# Shaping a minibinder against a bacterial TfoX N-terminal domain

The surface that the binder covered on this bacterial TfoX N-terminal domain-containing protein was made of several strands, the neighbouring loops and the end of a helix. It was rich in lysine and arginine, with aromatic side chains presented by the loops.

Target sequence: MLDSICPIHSSHYLCSNALSSNGASNMSVDSEFTAFVLDQLSSMGTFETSNQFGGTALLRNGAAFAKIKHGSLWLRVDAGNVDDFIEKGMVQYTYGKDGSRKLNFYETPAEVLEEAETLIQWATKACDAASRSKK

The starting design was a helical minibinder of 74 residues: QSYEEIQRLAEEAFKEVQNDPDWQDILEEYSQNFDKQERKIFLEGILRLAKKSSSKNSKKIVARAEMEIADINQ

Predicted starting complex, target first:
Amino acid sequence: MLDSICPIHSSHYLCSNALSSNGASNMSVDSEFTAFVLDQLSSMGTFETSNQFGGTALLRNGAAFAKIKHGSLWLRVDAGNVDDFIEKGMVQYTYGKDGSRKLNFYETPAEVLEEAETLIQWATKACDAASRSKK
Amino acid sequence: QSYEEIQRLAEEAFKEVQNDPDWQDILEEYSQNFDKQERKIFLEGILRLAKKSSSKNSKKIVARAEMEIADINQ
């Protein structure tokens, strides 16, 4: 039901109206977005959250399948799922002065993020990618 | 990943991050494939090196590593 509140926003500002009235002095837009993502994923089964190096990691069996950083949800990729993201025109997480450094995460399409069952499907494939990376 | 290999990776990572503004993303790149115990070993190595260092990022790295180790231990 909360999904219908912010159906058209990009992954950066999906629930901005949840922010405004409730003593937000120690909450950021990322904190409200994190709550939204956790709600969307509430039916995917067990996972953990952890603060990892300037972002929030979502982990299954100790392996990070997602991260929340810069107002976006980034899903773990490998050869098994990366084409899904490329087909949607999504970008890989990059860093460094010229953007030359990369992590194995891609931004979640807004239409995927907005539909909990679809998001869970994509996140489950990200869990599979993370599991393969652990060997 | 043996304890010794992860400690060696922590040494390599710390050399790269101690003065780099992208230190958080770099540490994530080194540790993105670690499980919980491996990540703890890595963070403990990073913490040990940062405590001995006076580099640009050493205090920030100490604070972050201590927080993340505490989260793992809860």
């Amino acid at each position: 039901m909360l999904d219908s509140i912010c159906p058209i926003h990009s992954s950066h500002y999906l629930c901005s109206n949840a922010l405004s009235s409730n003593g937000a002095s120690n909450m950021s837009v990322d904190s409200e977005f994190t709550a939204f993502v956790l709600d969307q994923l509430s039916s995917m089964g067990t996972f953990e959250t952890s603060n990892q190096f300037g972002g929030t990691a979502l982990l299954r069996n100790g392996a990070a399948f997602a991260k929340i950083k810069h107002g976006s949800l980034w899903l773990r990729v490998d050869a098994g799922n990366v084409d899904d993201f490329i087909e949607k025109g999504m970008v890989q997480y990059t860093y460094g002065k010229d953007g030359s450094r990369k992590l194995n995460f891609y931004e979640t399409p807004a239409e995927v993020l907005e539909e909990a069952e679809t998001l869970i499907q994509w996140a489950t494939k990200a869990c599979d990618a993370a599991s393969r990376s652990k060997k | 990943q043996s304890y010794e290999e992860i400690q060696r990776l922590a040494e390599e990572a710390f050399k790269e991050v101690q003065n780099d503004p992208d230190w958080q993303d770099i540490l994530e790149e080194y540790s993105q494939n670690f499980d919980k115990q491996e990540r703890k070993i890595f963070l403990e190595g990073i913490l040990r090196l940062a405590k001995k260092s006076s580099s640009k990022n050493s205090k920030k790295i100490v604070a972050r590593a201590e927080m993340e180790i505490a989260d793992i231990n809860q």

All structures and binding effects described here were predicted by a model, and none is an experimental result.

At the start, the binder's second helix lay against target F53, Y93, Y95 and L103, and its acidic residues paired with target K67, K69 and R101. The following loop reached target R76, while the third and fourth helices covered the target stretch from E48 to F53. Each new design carried one or two swaps and was compared with the working design, the best one up to that point.

## The second helix, its flanking loops and the interface edges

I26T+D71E scored above the starting design. In the binder's second helix, I26 had rested on target Y95, whereas threonine only grazed Y95 and R101. In the fourth helix, D71 had hardly reached target N51, but the longer glutamate lay against target S50 and hydrogen-bonded to it and to the N51 backbone. Binder E28 also gained a salt bridge to target K69. The extra reach was a plausible cause, although neither swap was tested alone. Both entered the working design.

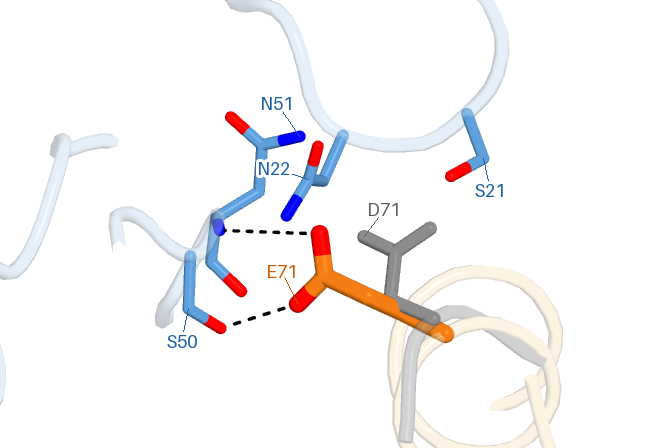
D71E near target S50 and N51, with the old side chain in gray, the new one in orange and target residues in blue. Dashes in these pictures mark polar contacts in a single prediction; the discussion ignores those that don't recur across predictions.

D25L+Q74E was predicted to diminish binding sharply. Binder D25, in the second helix, had formed a salt bridge with target K69, hydrogen-bonded to Y93 and nestled against Y93 and Y95. Binder Q74, at the chain's end, had no lasting contact. The design could not be placed reliably on the target, but leucine's inability to make either polar bond made D25L the likelier cause.

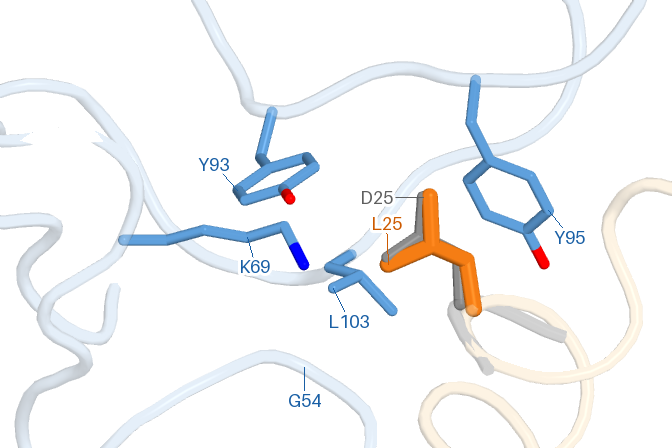
D25L beside target K69, Y93 and Y95.

D35Y brought a predicted loss. The aspartate, in the loop between the binder's second and third helices, had only brushed target G62 and K134. With tyrosine there, no dependable pose emerged, and such faint contacts did not explain the result.

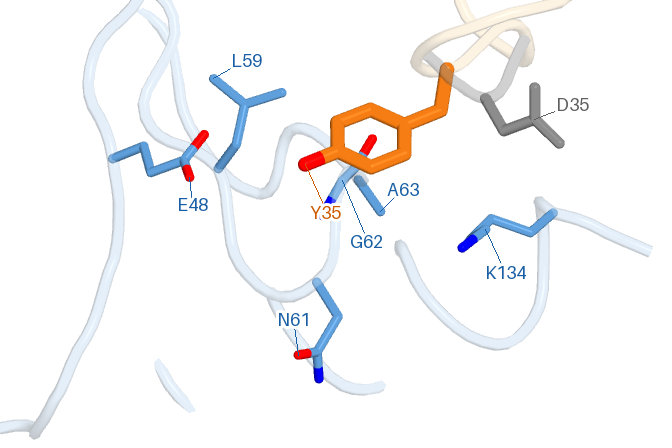
D35Y laid onto the earlier design's pose, near target G62, A63 and K134.

Q32E was expected to give a weaker binder. In the same loop, Q32 had hydrogen-bonded through its backbone to target R76 and had also bonded to the backbone of target N104. Glutamate traded both for a salt bridge with R76. Its side chain cannot donate a hydrogen bond as glutamine's can, and the charge pair apparently did not make up the difference.

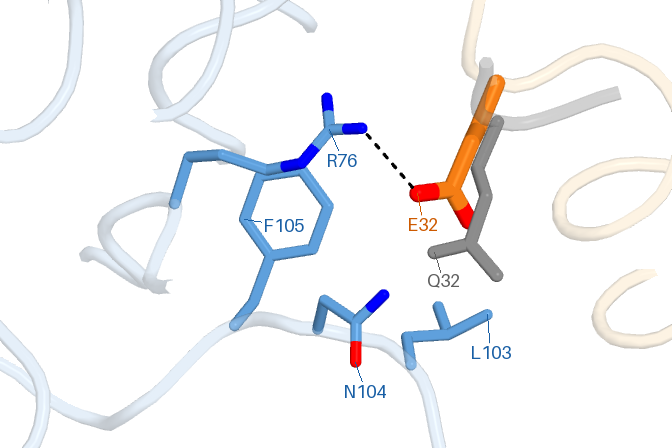
Q32E next to target R76 and N104.

With D22M, the design scored below the working design. Either side chain leaned on target Y95 from the loop before the second helix, and binder R39 gained a contact with target F53. The contacts left the loss unexplained, though aspartate often stabilizes the start of a helix and may have done so here.

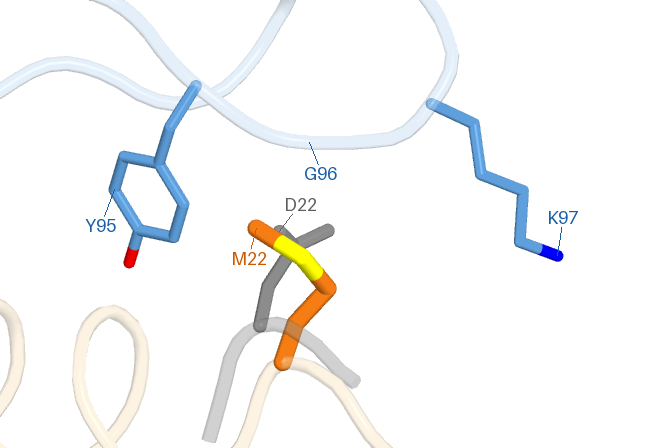
D22M alongside target Y95, G96 and K97.

E28I+R39T produced a large predicted loss. Binder E28 had formed salt bridges from the second helix to target K67 and K69 while touching F53 and L103. Binder R39, in the third helix, had rested on target Q52. The new pose was too uncertain to interpret. Removing an acid from between two lysines probably hurt, but shortening the arginine could also have contributed.

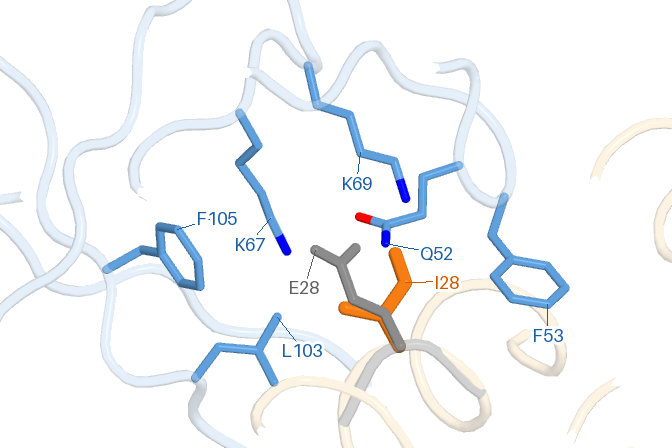
E28I among target F53, K67, K69 and L103.

Q24D+D25S was predicted to diminish binding. At binder position 24, aspartate kept the contacts with target F53 and the G54 backbone. Serine at 25 still bonded to target Y93 and touched Y95, but offered K69 only a neutral hydrogen bond. Binder E28 lost its salt bridge to that lysine too. The missing charge pairs may have outweighed new contacts from binder W23 to target F53 and from binder E28 to target G54.

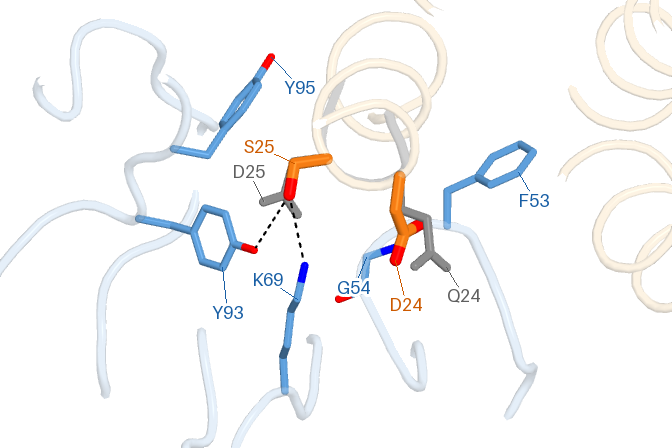
Q24D+D25S with target F53, G54, K69, Y93 and Y95.

E16D+D25Q scored far below the working design, which still carried only I26T+D71E. Binder E16, in the first helix, had paired with target R101, and binder D25 with target K69. Shortening one acid and neutralizing the other could have weakened both salt bridges, although there was no trustworthy pose to confirm it.

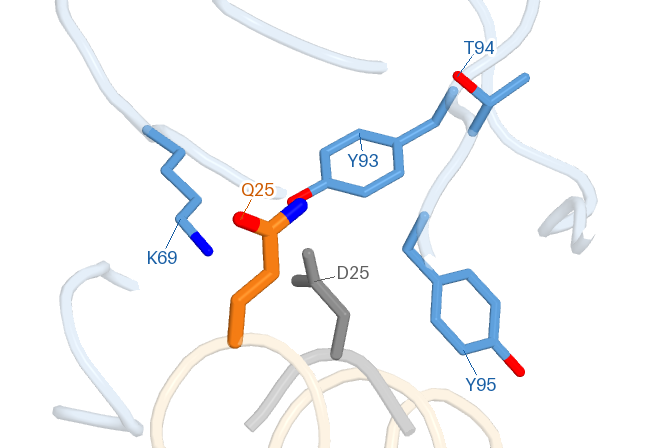
D25Q close to target K69, Y93 and Y95.

## Around target F53 and the binder's central loop

R64E gave a large predicted gain and joined the working design. In the binder's fourth helix, arginine had simply lain against target F53. Glutamate kept that contact and added a hydrogen bond to the F53 backbone, while binder Q24 lost its bond to the target G54 backbone. Besides making the new bond, a negative side chain probably suited this basic surface better than a positive one.

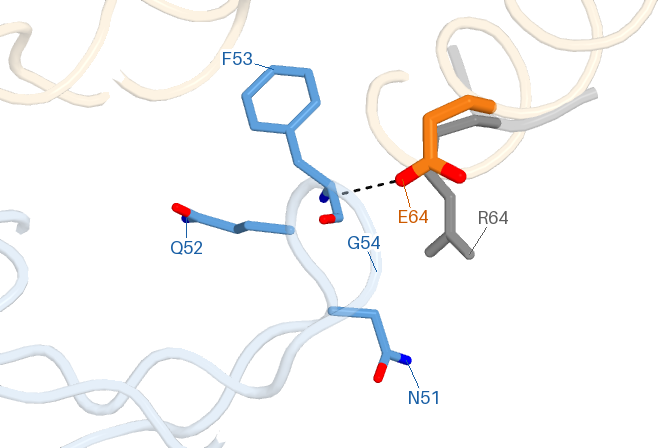
R64E beside target Q52, F53 and G54.

D35Y+M67R was expected to be a weaker binder than the new working design. Both positions had been on the fringe of the interface. Tyrosine now leaned on target K134, and arginine reached from the fourth helix to touch target N51 and bond to its backbone. However, the binder shifted, its E28 separated from target K67, and its E71 lost the bond to the N51 backbone. The added contacts seemed to come at the expense of more useful ones.

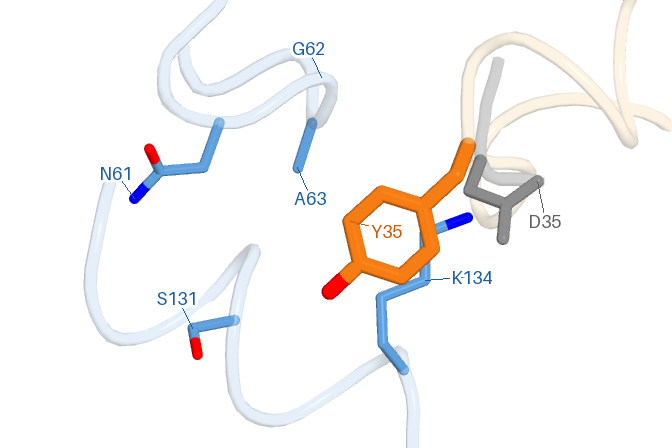
D35Y near target G62, A63 and K134.

For N33T+E68Y, the prediction was a loss. Binder N33, in the central loop, had hydrogen-bonded to target R76, which threonine scarcely reached. In the fourth helix, tyrosine stayed against target Q52 and F53 but lacked E68's contact with N51 and its bond to the F53 backbone. Binder R39 left target Q52 to bond with the G62 backbone, and binder E71 lost its bond to target N51. Each swap removed a hydrogen bond, so either could have been responsible.

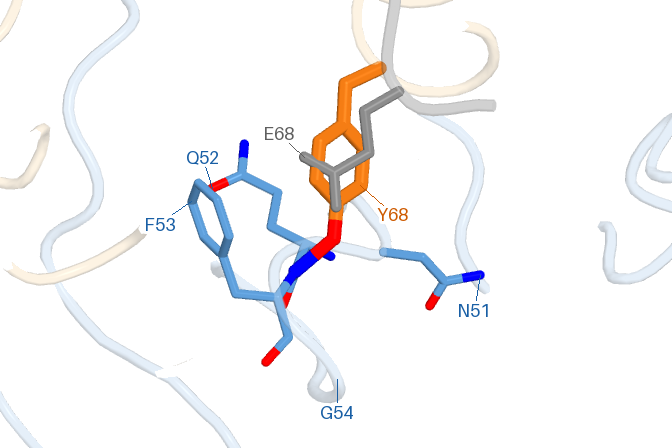
E68Y next to target N51, Q52 and F53.

E28A+D35Y scored far below the working design. Alanine still touched target F53 but gave up the K67 salt bridge and the contact with L103. Tyrosine found other partners this time, bonding to target E48 and lying against S50 and L59. Binder D22 and E29 lost their packing on target Y95, and binder Q32 its bond to target N104. Together with E28I, this suggested a need for an acid at 28, although neither swap was made alone.

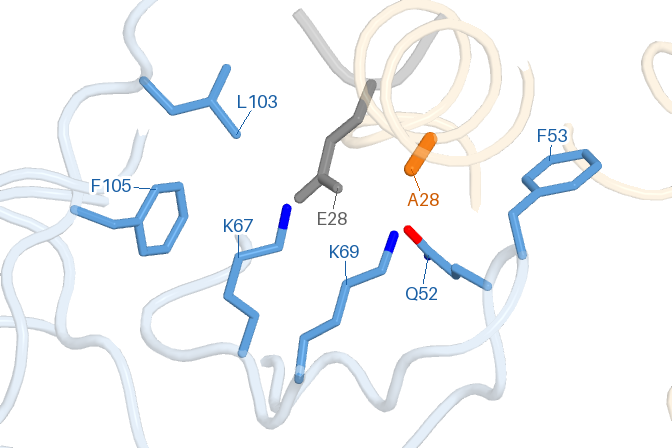
E28A among target F53, K67 and L103.

E64Q was predicted to diminish binding. Glutamine, similar in size to glutamate but uncharged, stayed against target F53 without bonding to its backbone. Since arginine, glutamine and glutamate all touched F53, glutamate's advantage probably lay in its charge, its hydrogen bond or both.

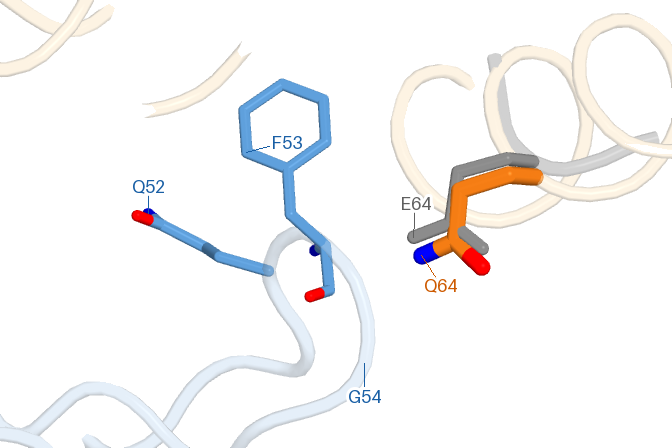
E64Q alongside target Q52, F53 and G54.

## The central loop and the first and third helices

D35Y+G45A was predicted to boost binding, and both swaps were carried forward. Where aspartate had made only glancing contacts, tyrosine settled against target A63 and K134. Binder K36 gained a salt bridge to target E48 and a backbone-to-backbone bond with G62, and binder R39 reached target F53. In exchange, binder E64 and E68 lost their bonds to the F53 backbone, and binder E28 packed less closely on target K67.

Binder position 45 had no persistent target contact before or after. Alanine favors a helix more than glycine does, so it may have steadied the third helix and helped to seat the preceding loop. That would fit the losses in the other designs containing D35Y, but G45A was never tested alone.

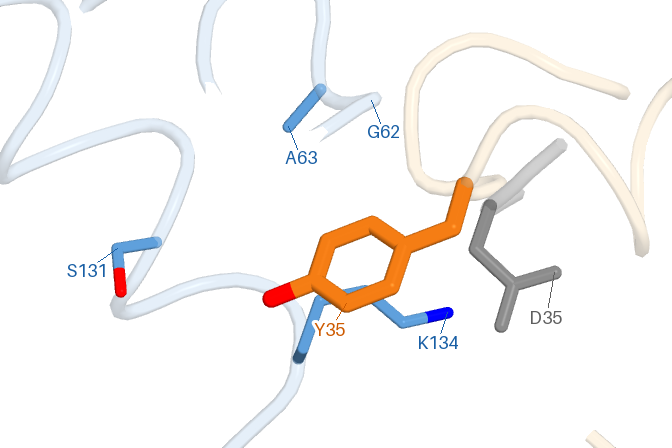
D35Y with target G62, A63, S131 and K134.

A large predicted loss followed F34Y+M67R. Binder F34, in the central loop, had skimmed target G62 and K134, while tyrosine held no steady contact. Arginine again engaged target N51, which methionine had not held. Meanwhile, binder Q32 lost its hold on target R76 and N104. A disturbed loop was a possible cause, but the two swaps could not be separated.

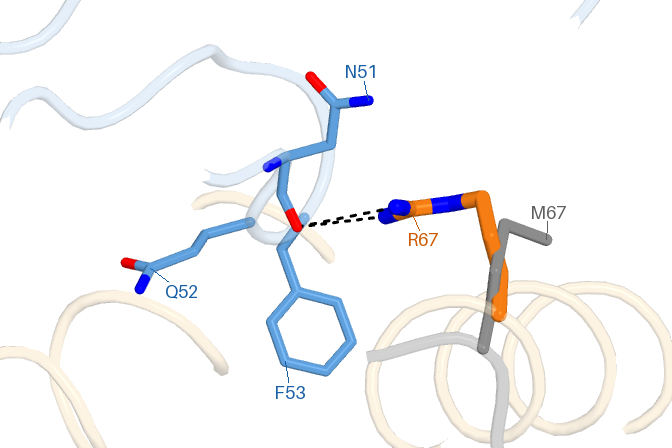
M67R near target N51, Q52 and F53.

E12K+F34Y was expected to be a much weaker binder. Position 12, in the binder's first helix, had no stable target contact with either residue. Tyrosine lay against target K135, while binder K36 lost its bond to target G62 and binder R39 and L43 came off target F53. Binder E64 did regain its bond to the F53 backbone. Both designs with F34Y lost contacts from the central loop, suggesting that the added hydroxyl fitted poorly, though the extra positive charge may also have mattered.

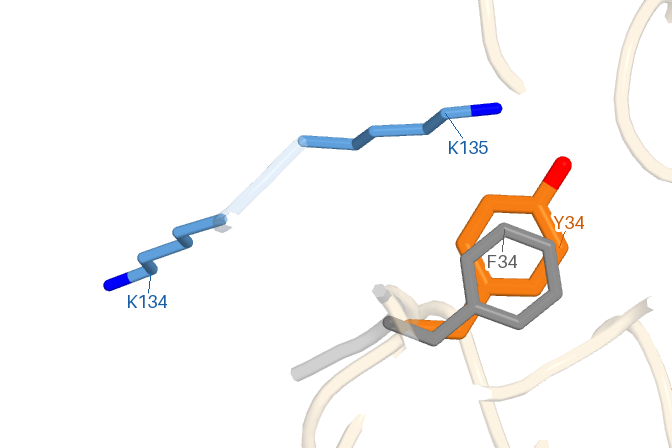
F34Y beside target K134 and K135.

E16K+D20E scored below the working design. Lysine replaced binder E16's salt bridge to target R101 with a like charge close to that arginine, whereas binder loop position 20 remained without a steady contact. Binder K36 lost its bond to target G62, although binder E64 and E68 recovered theirs to target F53. Repulsion from R101 was the simplest interpretation, but E16K was not isolated.

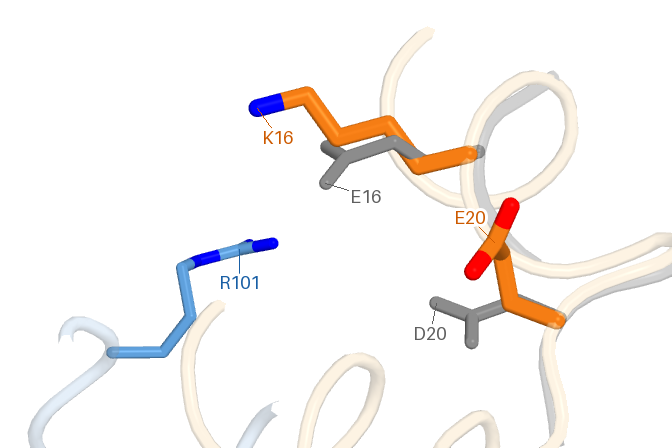
E16K+D20E with target R101.

## What this surface wants from a binder

The best design overall carried I26T+D35Y+G45A+R64E+D71E. It scored far above the start, and its interface was predicted with confidence.

Final sequence: QSYEEIQRLAEEAFKEVQNDPDWQDTLEEYSQNFYKQERKIFLEAILRLAKKSSSKNSKKIVAEAEMEIAEINQ

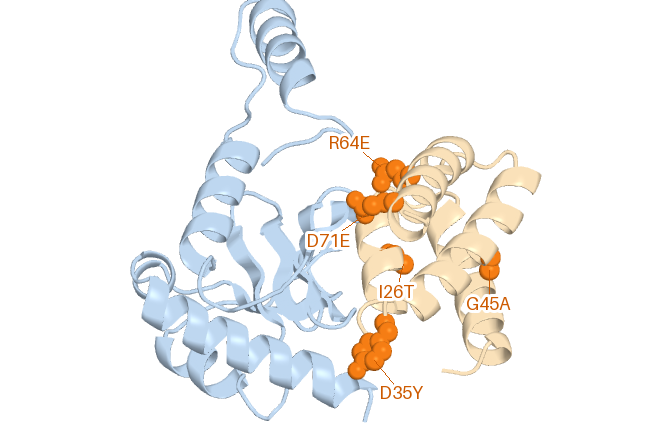
The whole final complex, with the target in pale blue, the binder in pale orange and side chains that differ from the start as orange spheres.

The predictions favored acids facing the target's basic residues: binder D25 at target K69, E28 at K67, and E16 and E29 at R101. Every design that altered binder position 16, 25 or 28 lost ground, though always with a second swap present. On the fourth helix, the clearest preference was for glutamate at 64, over both arginine and glutamine. Glutamate at 71, long enough to bond to target S50 and N51, was part of another predicted gain.

Packing centred on target F53, surrounded by binder W23, Q24, L27, E28, R39, L43 and E64, and on target Y95, covered by binder D22, D25 and E29. In the binder's central loop, the predictions favored keeping the neutral amides Q32 and N33 near target R76, and phenylalanine at 34. Tyrosine at 35 was favored only in the company of alanine at 45.

The predictions argued against replacing the binder's contacting acids with hydrophobic or neutral residues, and against the designs that added positive charge at 12, 16 or 67. A new salt bridge or hydrogen bond was no guarantee of a predicted gain, since several came in designs that lost established contacts and scored lower.